# Designing a nanobody against a MerR family regulator

The site on this target, a MerR family transcriptional regulator from Pseudomonadota, mixes charged side chains with exposed nonpolar ones across helices and loops. A binder must cover the nonpolar surface while replacing the hydrogen bonds that polar groups would otherwise make with water. All structures and binding outcomes here come from computational prediction rather than measurement.

Target sequence: MHIGEFAKRSGISERMLRYYESRGVLTPRRSDAGYRQYSEADLQQATLVRQLNEAGLKLDSVALLLPCLVDDAPHFDPCDRVRATLANELSALDQKLDALQQSRARLARLVDQVKNAV

Starting nanobody (VHH): DVQLVESGGGLVQAGGSLRLSCAASGFTFSTQAMYWGRQAPGKGREWVSGIPSSSGYKAYASSVKGRFTISRDNAKNTLYLQMNNLKPEDTALYYCVKEEAVYRGGRYRRSYESYWGQGTQVTVSS

In silico complex, binder last:
Amino acid sequence: MHIGEFAKRSGISERMLRYYESRGVLTPRRSDAGYRQYSEADLQQATLVRQLNEAGLKLDSVALLLPCLVDDAPHFDPCDRVRATLANELSALDQKLDALQQSRARLARLVDQVKNAV
Amino acid sequence: DVQLVESGGGLVQAGGSLRLSCAASGFTFSTQAMYWGRQAPGKGREWVSGIPSSSGYKAYASSVKGRFTISRDNAKNTLYLQMNNLKPEDTALYYCVKEEAVYRGGRYRRSYESYWGQGTQVTVSS
Repeated sequence: MHIGEFAKRSGISERMLRYYESRGVLTPRRSDAGYRQYSEADLQQATLVRQLNEAGLKLDSVALLLPCLVDDAPHFDPCDRVRATLANELSALDQKLDALQQSRARLARLVDQVKNAV
Repeated sequence: DVQLVESGGGLVQAGGSLRLSCAASGFTFSTQAMYWGRQAPGKGREWVSGIPSSSGYKAYASSVKGRFTISRDNAKNTLYLQMNNLKPEDTALYYCVKEEAVYRGGRYRRSYESYWGQGTQVTVSS
């Protein structure tokens, strides 16, 4: 199916589908005239990509994980690739949580100071 | 035709450095995630590092993290692996790897197939 029909069926905008392709997470076939042609397997992959991205994984991480998350994953020890990718994402989230906690603590002290400075 | 040609291997003393290159052709390199794999004597193939189509996020096996750096030049269709602080256990045939989605059971199922180059030998002496 062409990109317009695929966008309607997937609920993913044509711009986002082209972005997915540029990031290597969705690679539709090309017709002889050069138009993108999407399959039912592409619909399943696009849905998975969106779900993972909405869960907080960056598309770069999704691109590295995809071969390990489909039914017939490649077999040169995908456990290390999956573990390394997920560990890096978890570490990045932990750093963001720590930074937010520090910011919250600073603001809470300022709020207390303002209340007491009447 | 997908072609992956590795170079830059050799003999090096422990603690030394090497930089591997992979010249890629026969596909649109700039949209593909790329990987380095290796195979030590008498062992199976092992994933080493991966890089998405951009130069942003990079992943490494725990055994090489902090010592190896993967990079790419999309204008030159070339993948790199900078290997620092090499150890004897890093001795292996190093492969450039591309993975490609394929349709199985007709167009309703998808899997990935790996393309491997011929490899470049890295030997680390103690």

Numbering is sequential along each chain, not by an antibody scheme. Replacements are always in the nanobody, and each variant is compared with the working design, the best so far.

## The CDR2 and CDR3 contact patches

The first variant combines Ser54→Gly, Arg107→Lys and Arg109→Glu, and predicted binding is far weaker. In the starting design, CDR2 Ser54 hydrogen-bonds to target Arg23 and Asp60. In CDR3, Arg107 bonds backbone to backbone with target Ala41, which Arg109 only grazes. The variant cannot be placed reliably, so loss of the serine hydroxyl is only a plausible cause.

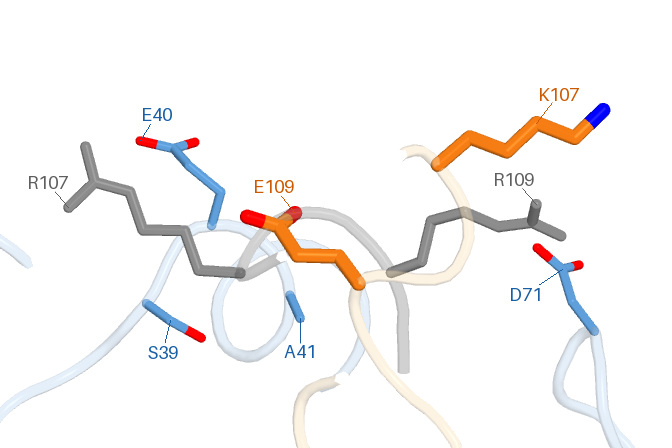
Arg107→Lys and Arg109→Glu overlaid on the earlier pose near target Glu40 and Ala41, with old side chains gray, new ones orange and target residues blue. Only one of the repeated predictions is pictured each time, with dashes for its possible hydrogen bonds; the discussion ignores those that don't recur across predictions.

With Ser53→Glu, Arg110→Asn and Tyr112→Thr, predicted affinity falls sharply. Ser53 normally bonds to the backbone of target Arg23. CDR3 residues Arg110 and Tyr112 both bond to target Gln45, and the tyrosine covers target Leu66, Pro67 and Val70. No dependable pose emerges; threonine may be too small to cover that patch.

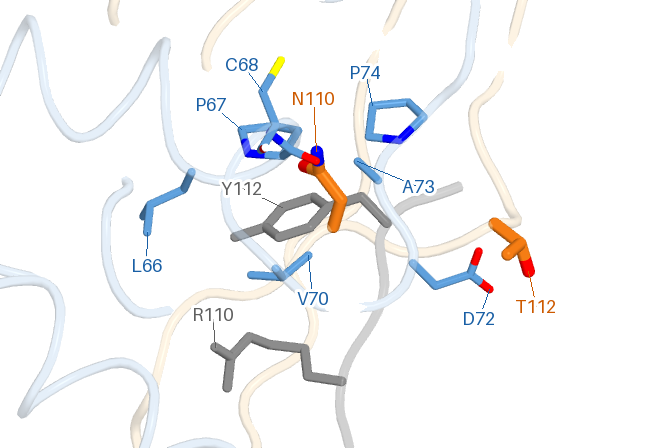
Arg110→Asn and Tyr112→Thr overlaid on the earlier pose near target Leu66, Pro67 and Val70.

Pro52→Gly, Ser53→Gly, Arg110→Ile and Ser111→Gly are together predicted to be strongly deleterious. They remove the proline lying against target Asp60 and Leu64 and the side chains that bond to target Arg23 and Gln45; Ser111 has little contact to lose. The binding mode becomes uncertain, perhaps because so many added glycines loosen the loops.

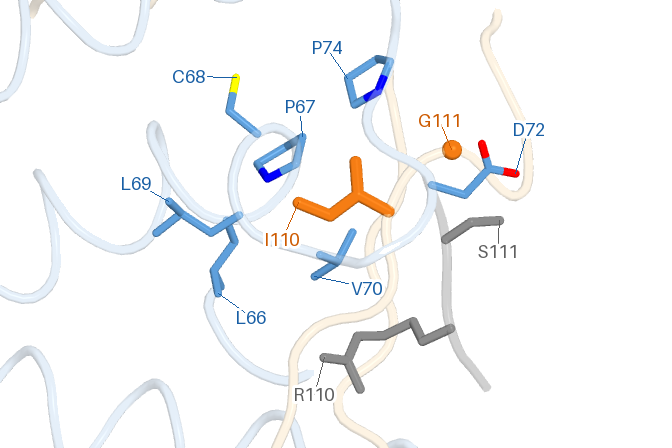
Arg110→Ile and Ser111→Gly overlaid on the earlier pose near target Leu66, Val70 and Asp72.

Pairing Ser54→Arg with Ser111→Glu gives much weaker predicted binding, again with no trustworthy pose. Arginine could pair with target Asp60, but it would also bring bulk and like charge toward target Arg23, where serine bridges the two. Glu111 might also be repelled by nearby target Asp72.

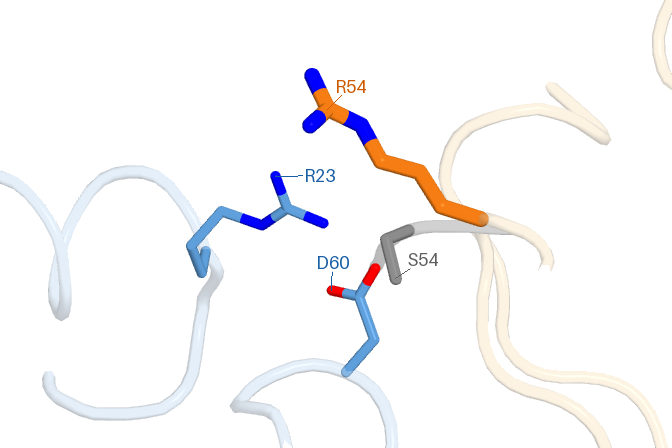
Ser54→Arg with target Arg23 and Asp60.

For Tyr35→Leu, Gly50→Asp and Tyr112→Phe, predicted affinity drops steeply. The working design rests CDR1 Tyr35 against target Leu64 and Arg81, with CDR2 Gly50 just reaching that leucine. Aspartate would put charge beside this nonpolar residue, and phenylalanine lacks the hydroxyl that bonds to target Gln45. Without a settled pose, these explanations remain conjecture.

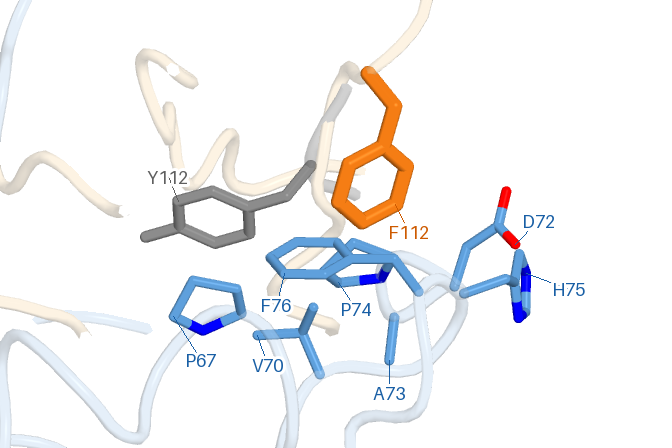
Tyr112→Phe overlaid on the earlier pose near target Pro67, Val70 and Phe76.

## Around target Ser61 and Asp42

Thr31→His, Pro52→Gly, Tyr57→Ser and Arg110→Tyr are jointly predicted to be beneficial. In CDR1, His31 lies against target Ser22 and makes a backbone bond with target Gly24, where threonine only brushed the surface. Gly52 gives up most of proline's contact. Ser57 trades tyrosine's reach to target Thr85 and Asn88 for hydrogen bonds to target Ser61. Tyr110 exchanges a bond to target Gln45 for bonds to Asp42 and the Thr27 backbone.

Elsewhere, the backbone of nanobody Ser54 and Gly56 gains bonds to target Asp60 and Lys58, respectively, and framework Glu46 no longer sits near the like charge of target Asp80. Smaller side chains may let CDR2 settle closer, though no single replacement can be credited. All four enter the working design.

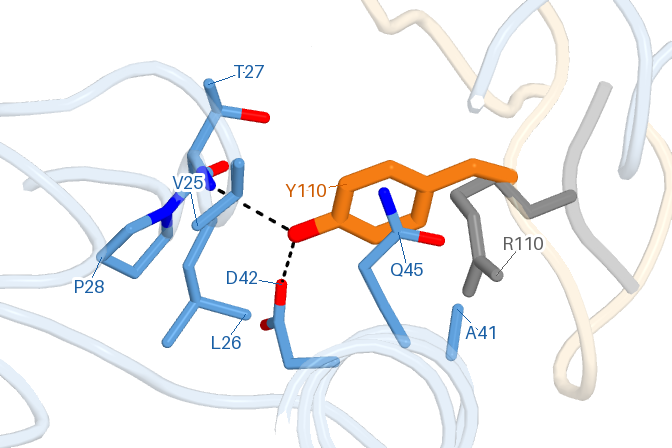
Arg110→Tyr with target Thr27, Ala41, Asp42 and Gln45.

Predicted binding is much weaker with Ser53→Asn, Gly56→Asp, Ser57→Trp and Tyr103→Trp. The original CDR2 residues bond to target Lys58, Asp60 and Ser61, while CDR3 Tyr103 touches target Ala41. The variant finds no convincing placement. Crowding in CDR2, or repulsion between the new aspartate and target Asp60, could be responsible.

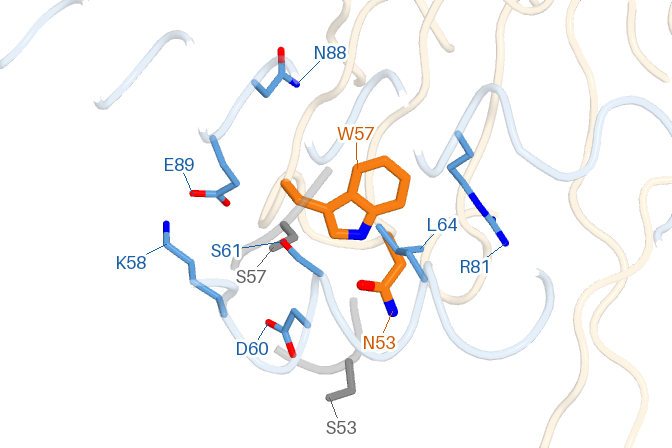
Ser57→Trp and Ser53→Asn with target Lys58, Asp60, Ser61 and Leu64.

Ser54→Trp, Ser57→Asp and Arg109→Ile bring a large fall in predicted affinity. They remove the hydroxyls that bond to target Asp60 and Ser61, along with a salt bridge that Arg109 now makes to target Asp72. The pose is unresolved, but both bulk and negative charge seem ill suited to the space beside target Asp60.

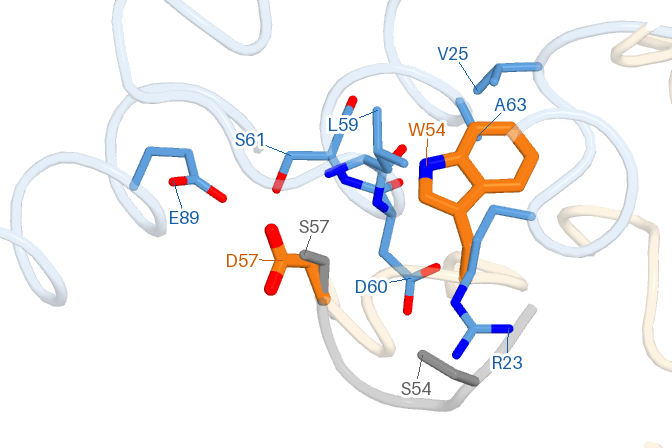
Ser57→Asp and Ser54→Trp overlaid on the earlier pose near target Arg23, Asp60 and Ser61.

With Lys58→Thr and Tyr110→Leu, predicted affinity rises. The backbone of CDR2 Thr58 bonds to target Asn88, which the lysine scarcely reached. Leu110 forfeits tyrosine's hydrogen bonds but stays against target Ala41 and Gln45, and nanobody Tyr103 gains contact with target Asp42. The smaller leucine may leave that tyrosine more room. Both replacements are kept.

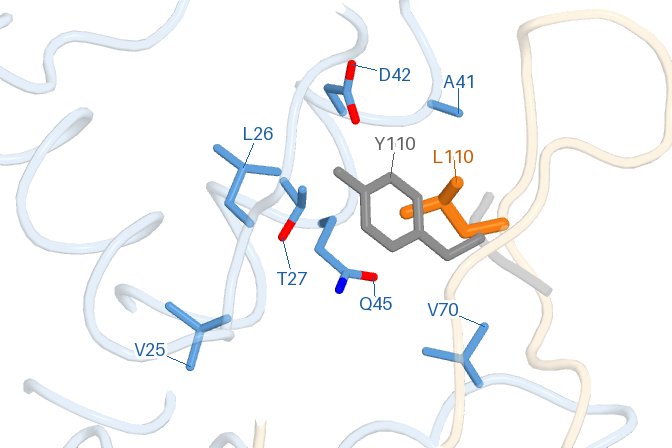
Tyr110→Leu with target Thr27, Ala41, Asp42 and Gln45.

## CDR1 and the CDR3 flank

The combination of Ala33→Ile and Tyr103→Asp is predicted to be highly deleterious. CDR1 Ala33 fits against target Ala63, and Tyr103 spans target Arg29, Ser39, Ala41 and Asp42, bonding to the last. No reliable complex results. Isoleucine may be too large, while aspartate would substitute a like charge for a donor to target Asp42.

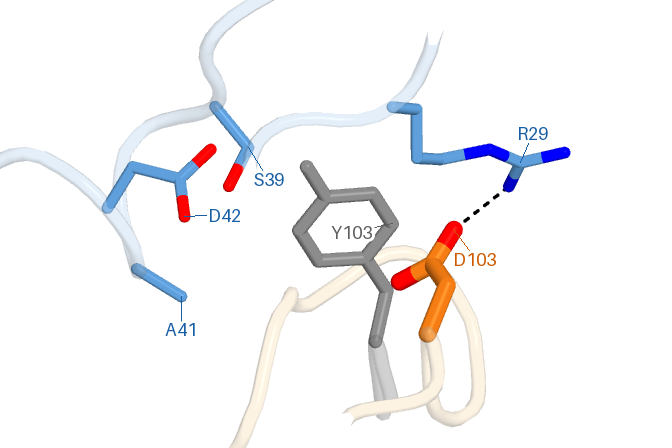
Tyr103→Asp with target Arg29, Ser39, Ala41 and Asp42.

Gln32→Asn, Ser57→Ala, Tyr108→Ala and Ser111→Gly are predicted to be neutral as a set. Position 32 has little contact either way, and Ala57 still touches target Asp60. Positions 108 and 111 lose their hold on target Glu40 and Asp72, and Arg107 its backbone bond, while Ser53 gains a bond to the target Ser22 backbone. The lost contacts may be peripheral, or offset by that gain. The working design is unchanged.

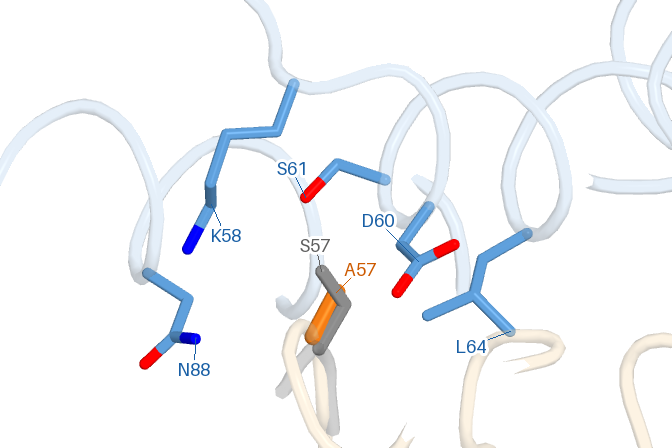
Ser57→Ala with target Asp60, Ser61 and Leu64.

A variant carrying His31→Asn, Glu99→Thr, Arg107→Gly and Glu113→Lys has far lower predicted affinity. Asn31 and Gly107 keep their backbone bonds, Asn31 even adds one to target Glu21, and position 113 makes no lasting contact. The clearest loss is in CDR3, where Glu99 lies against target Pro67 and forms a salt bridge with target Arg81. Threonine only skims the proline, which may explain the drop.

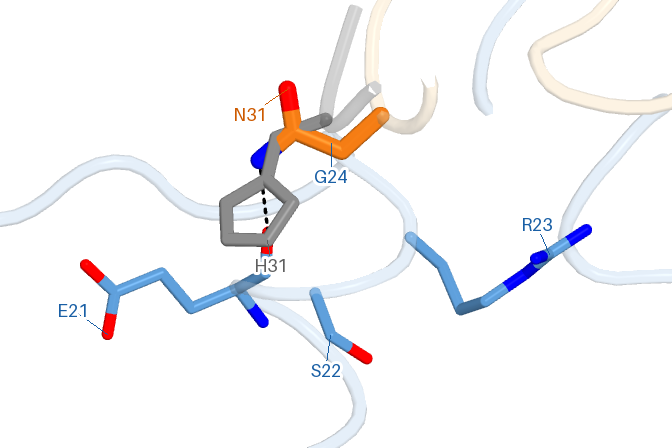
His31→Asn with target Glu21, Ser22, Arg23 and Gly24.

Ala33→Pro, Leu110→Tyr and Ser111→Gly weaken predicted binding. The nanobody shifts, with Pro33 and Gly111 making only faint contact. Tyr110 now lies on target Leu66, Pro67 and Val70, while Glu99 leaves target Pro67 and Tyr103 loses target Asp42. New contacts by nanobody Tyr35 and Trp47 along the target loop from Phe76 to Pro78 apparently do not compensate.

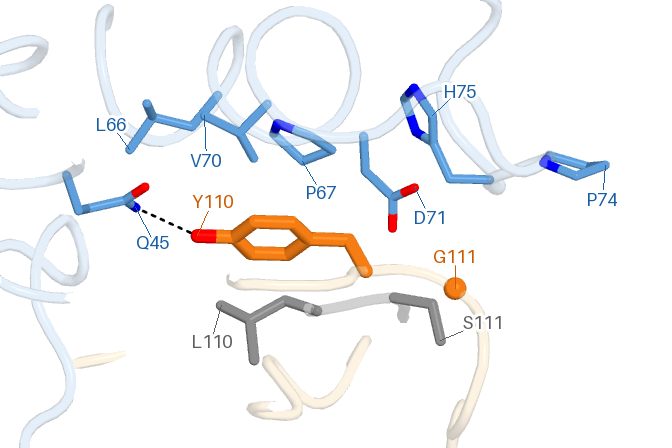
Leu110→Tyr and Ser111→Gly near target Gln45, Pro67 and Val70, with the old binder overlaid on the new pose.

Predicted affinity falls a long way with Ala33→Tyr and Leu110→Met, and the placement is uncertain. Methionine resembles the leucine that touches target Ala41 and Gln45, whereas tyrosine is much larger than the alanine facing target Ala63. Crowding at position 33 is therefore the likelier cause, though neither replacement is tested alone.

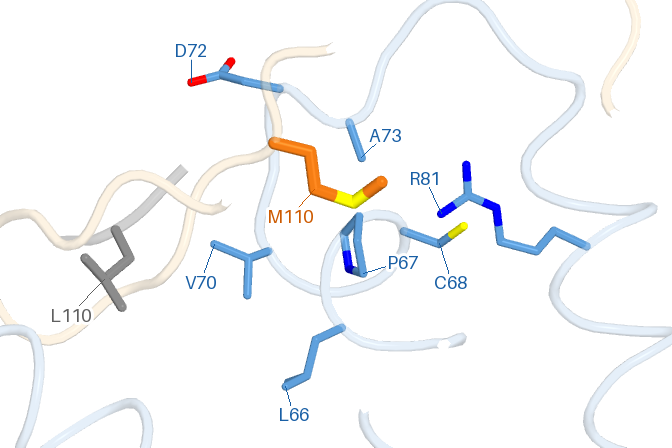
Leu110→Met overlaid on the earlier pose near target Leu66, Pro67 and Val70.

His31→Thr, Ser53→Ala, Arg107→Gly and Ser111→Gly are predicted to be deleterious together. Thr31 preserves histidine's contacts, and Ala53 stays against target Arg23 but loses the bond to Asp60. CDR3 lets go of the target Ala41 backbone, Glu40 and Asp72. These scattered losses may add up.

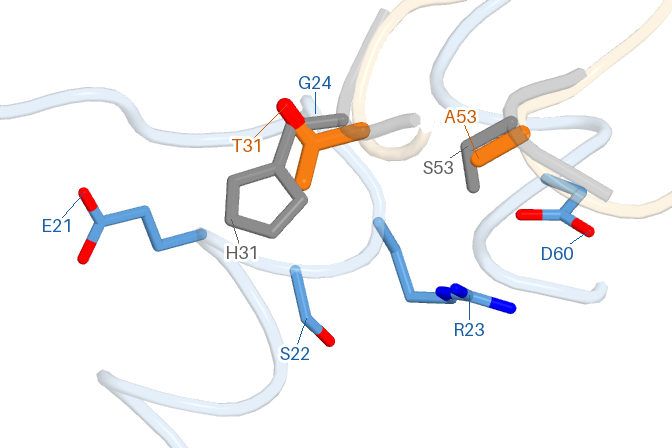
His31→Thr and Ser53→Ala with target Ser22, Arg23, Gly24 and Asp60.

## The CDR2 turn and the CDR3 tyrosines

For Ser53→Ala, Ser55→Gly and Gly56→Ser, predicted binding is stronger. Ala53 now bonds to target Asp60 through its backbone in place of the serine hydroxyl. Positions 55 and 56, previously almost free of contact, add backbone bonds to the same aspartate, and Ser56 also contributes its hydroxyl. Moving the glycine may let the turn point its amide groups at the carboxylate. Ser53→Ala also occurs in the preceding variant, so context appears to matter. The working design takes all three.

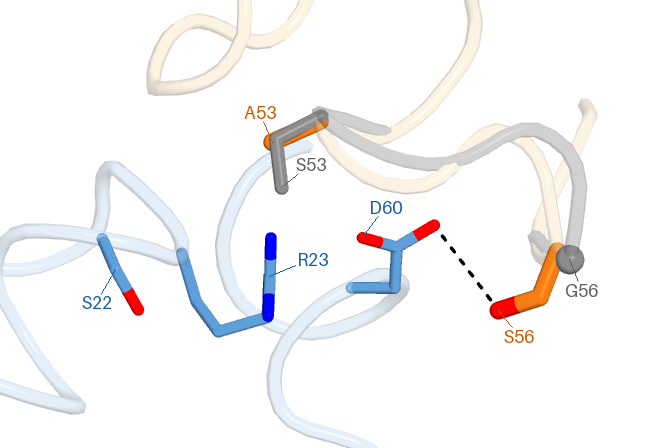
Ser53→Ala and Gly56→Ser with target Ser22, Arg23 and Asp60.

Ser56→His with Tyr112→Met is predicted to be severely deleterious. His56 retains only the backbone bond to target Asp60, and Gly55 loses its own. Met112 keeps none of tyrosine's contacts with target Gln45, Leu66, Pro67 and Val70. The pose shifts, probably because both loops lose their grip.

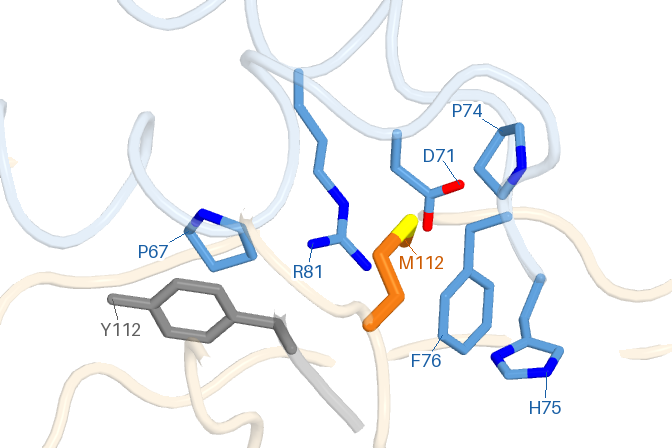
Tyr112→Met near target Pro67, Pro74 and Phe76, with the old binder overlaid on the new pose.

With Gly52→Asp, Thr58→His, Glu99→Tyr and Tyr103→Leu, predicted binding is far weaker. Asp52 brings negative charge close to target Asp60, while His58 changes little. Tyr99 keeps target Pro67 but trades Phe76 for Pro74, and Leu103 loses target Arg29, Ser39 and Asp42. The nanobody moves, and His31 and Ala53 lose their backbone bonds. Repulsion and the missing tyrosine are both plausible causes.

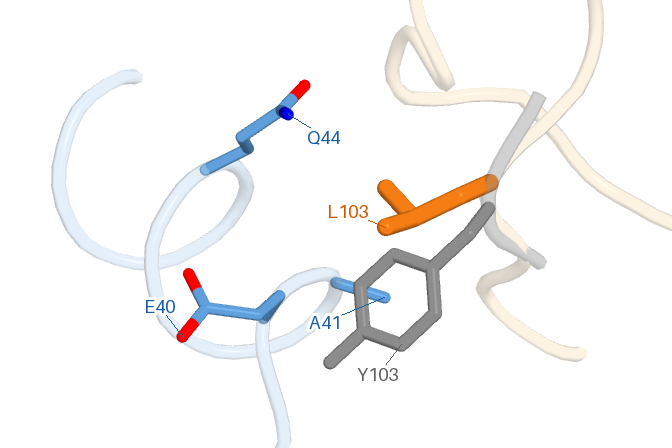
Tyr103→Leu near target Glu40, Ala41 and Gln44, with the old binder overlaid on the new pose.

## What the target wants from a binder

The best design carries Thr31→His, Pro52→Gly, Ser53→Ala, Ser55→Gly, Gly56→Ser, Tyr57→Ser, Lys58→Thr and Arg110→Leu. Its predicted binding is far stronger than that of the start, with moderate confidence in the modelled interface.

Final nanobody: DVQLVESGGGLVQAGGSLRLSCAASGFTFSHQAMYWGRQAPGKGREWVSGIGASGSSTAYASSVKGRFTISRDNAKNTLYLQMNNLKPEDTALYYCVKEEAVYRGGRYRLSYESYWGQGTQVTVSS

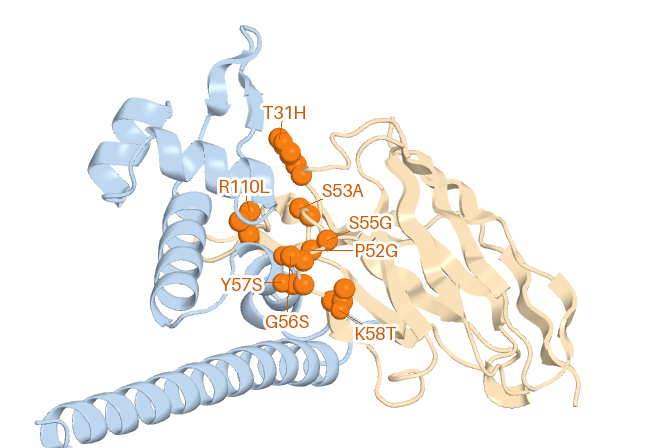
The final complex, with the target pale blue, the nanobody pale orange and side chains that differ from the start as orange spheres.

Because the replacements come in groups, preferences at single positions are inferences. The predictions favor small, uncharged residues at nanobody positions 52 to 57, surrounding target Asp60 with backbone amides and the hydroxyls of Ser54 and Ser56. In CDR3, they favor tyrosines that both cover surface and hydrogen-bond: Tyr103 at target Asp42, and Tyr112 at target Gln45 and the nonpolar patch around Pro67. Glu99 is best retained. Leucine suits position 110, although variants containing isoleucine or methionine there fare poorly.

In CDR1, the favored design has a backbone bond from position 31 to target Gly24, a small alanine at 33, and Tyr35 against target Leu64. Nanobody Trp47, Val97 and Trp116, never varied, cover target Phe76. The predictions argue against bulk or negative charge near target Asp60, larger side chains at nanobody position 33, and the loss of either Tyr103 or Tyr112.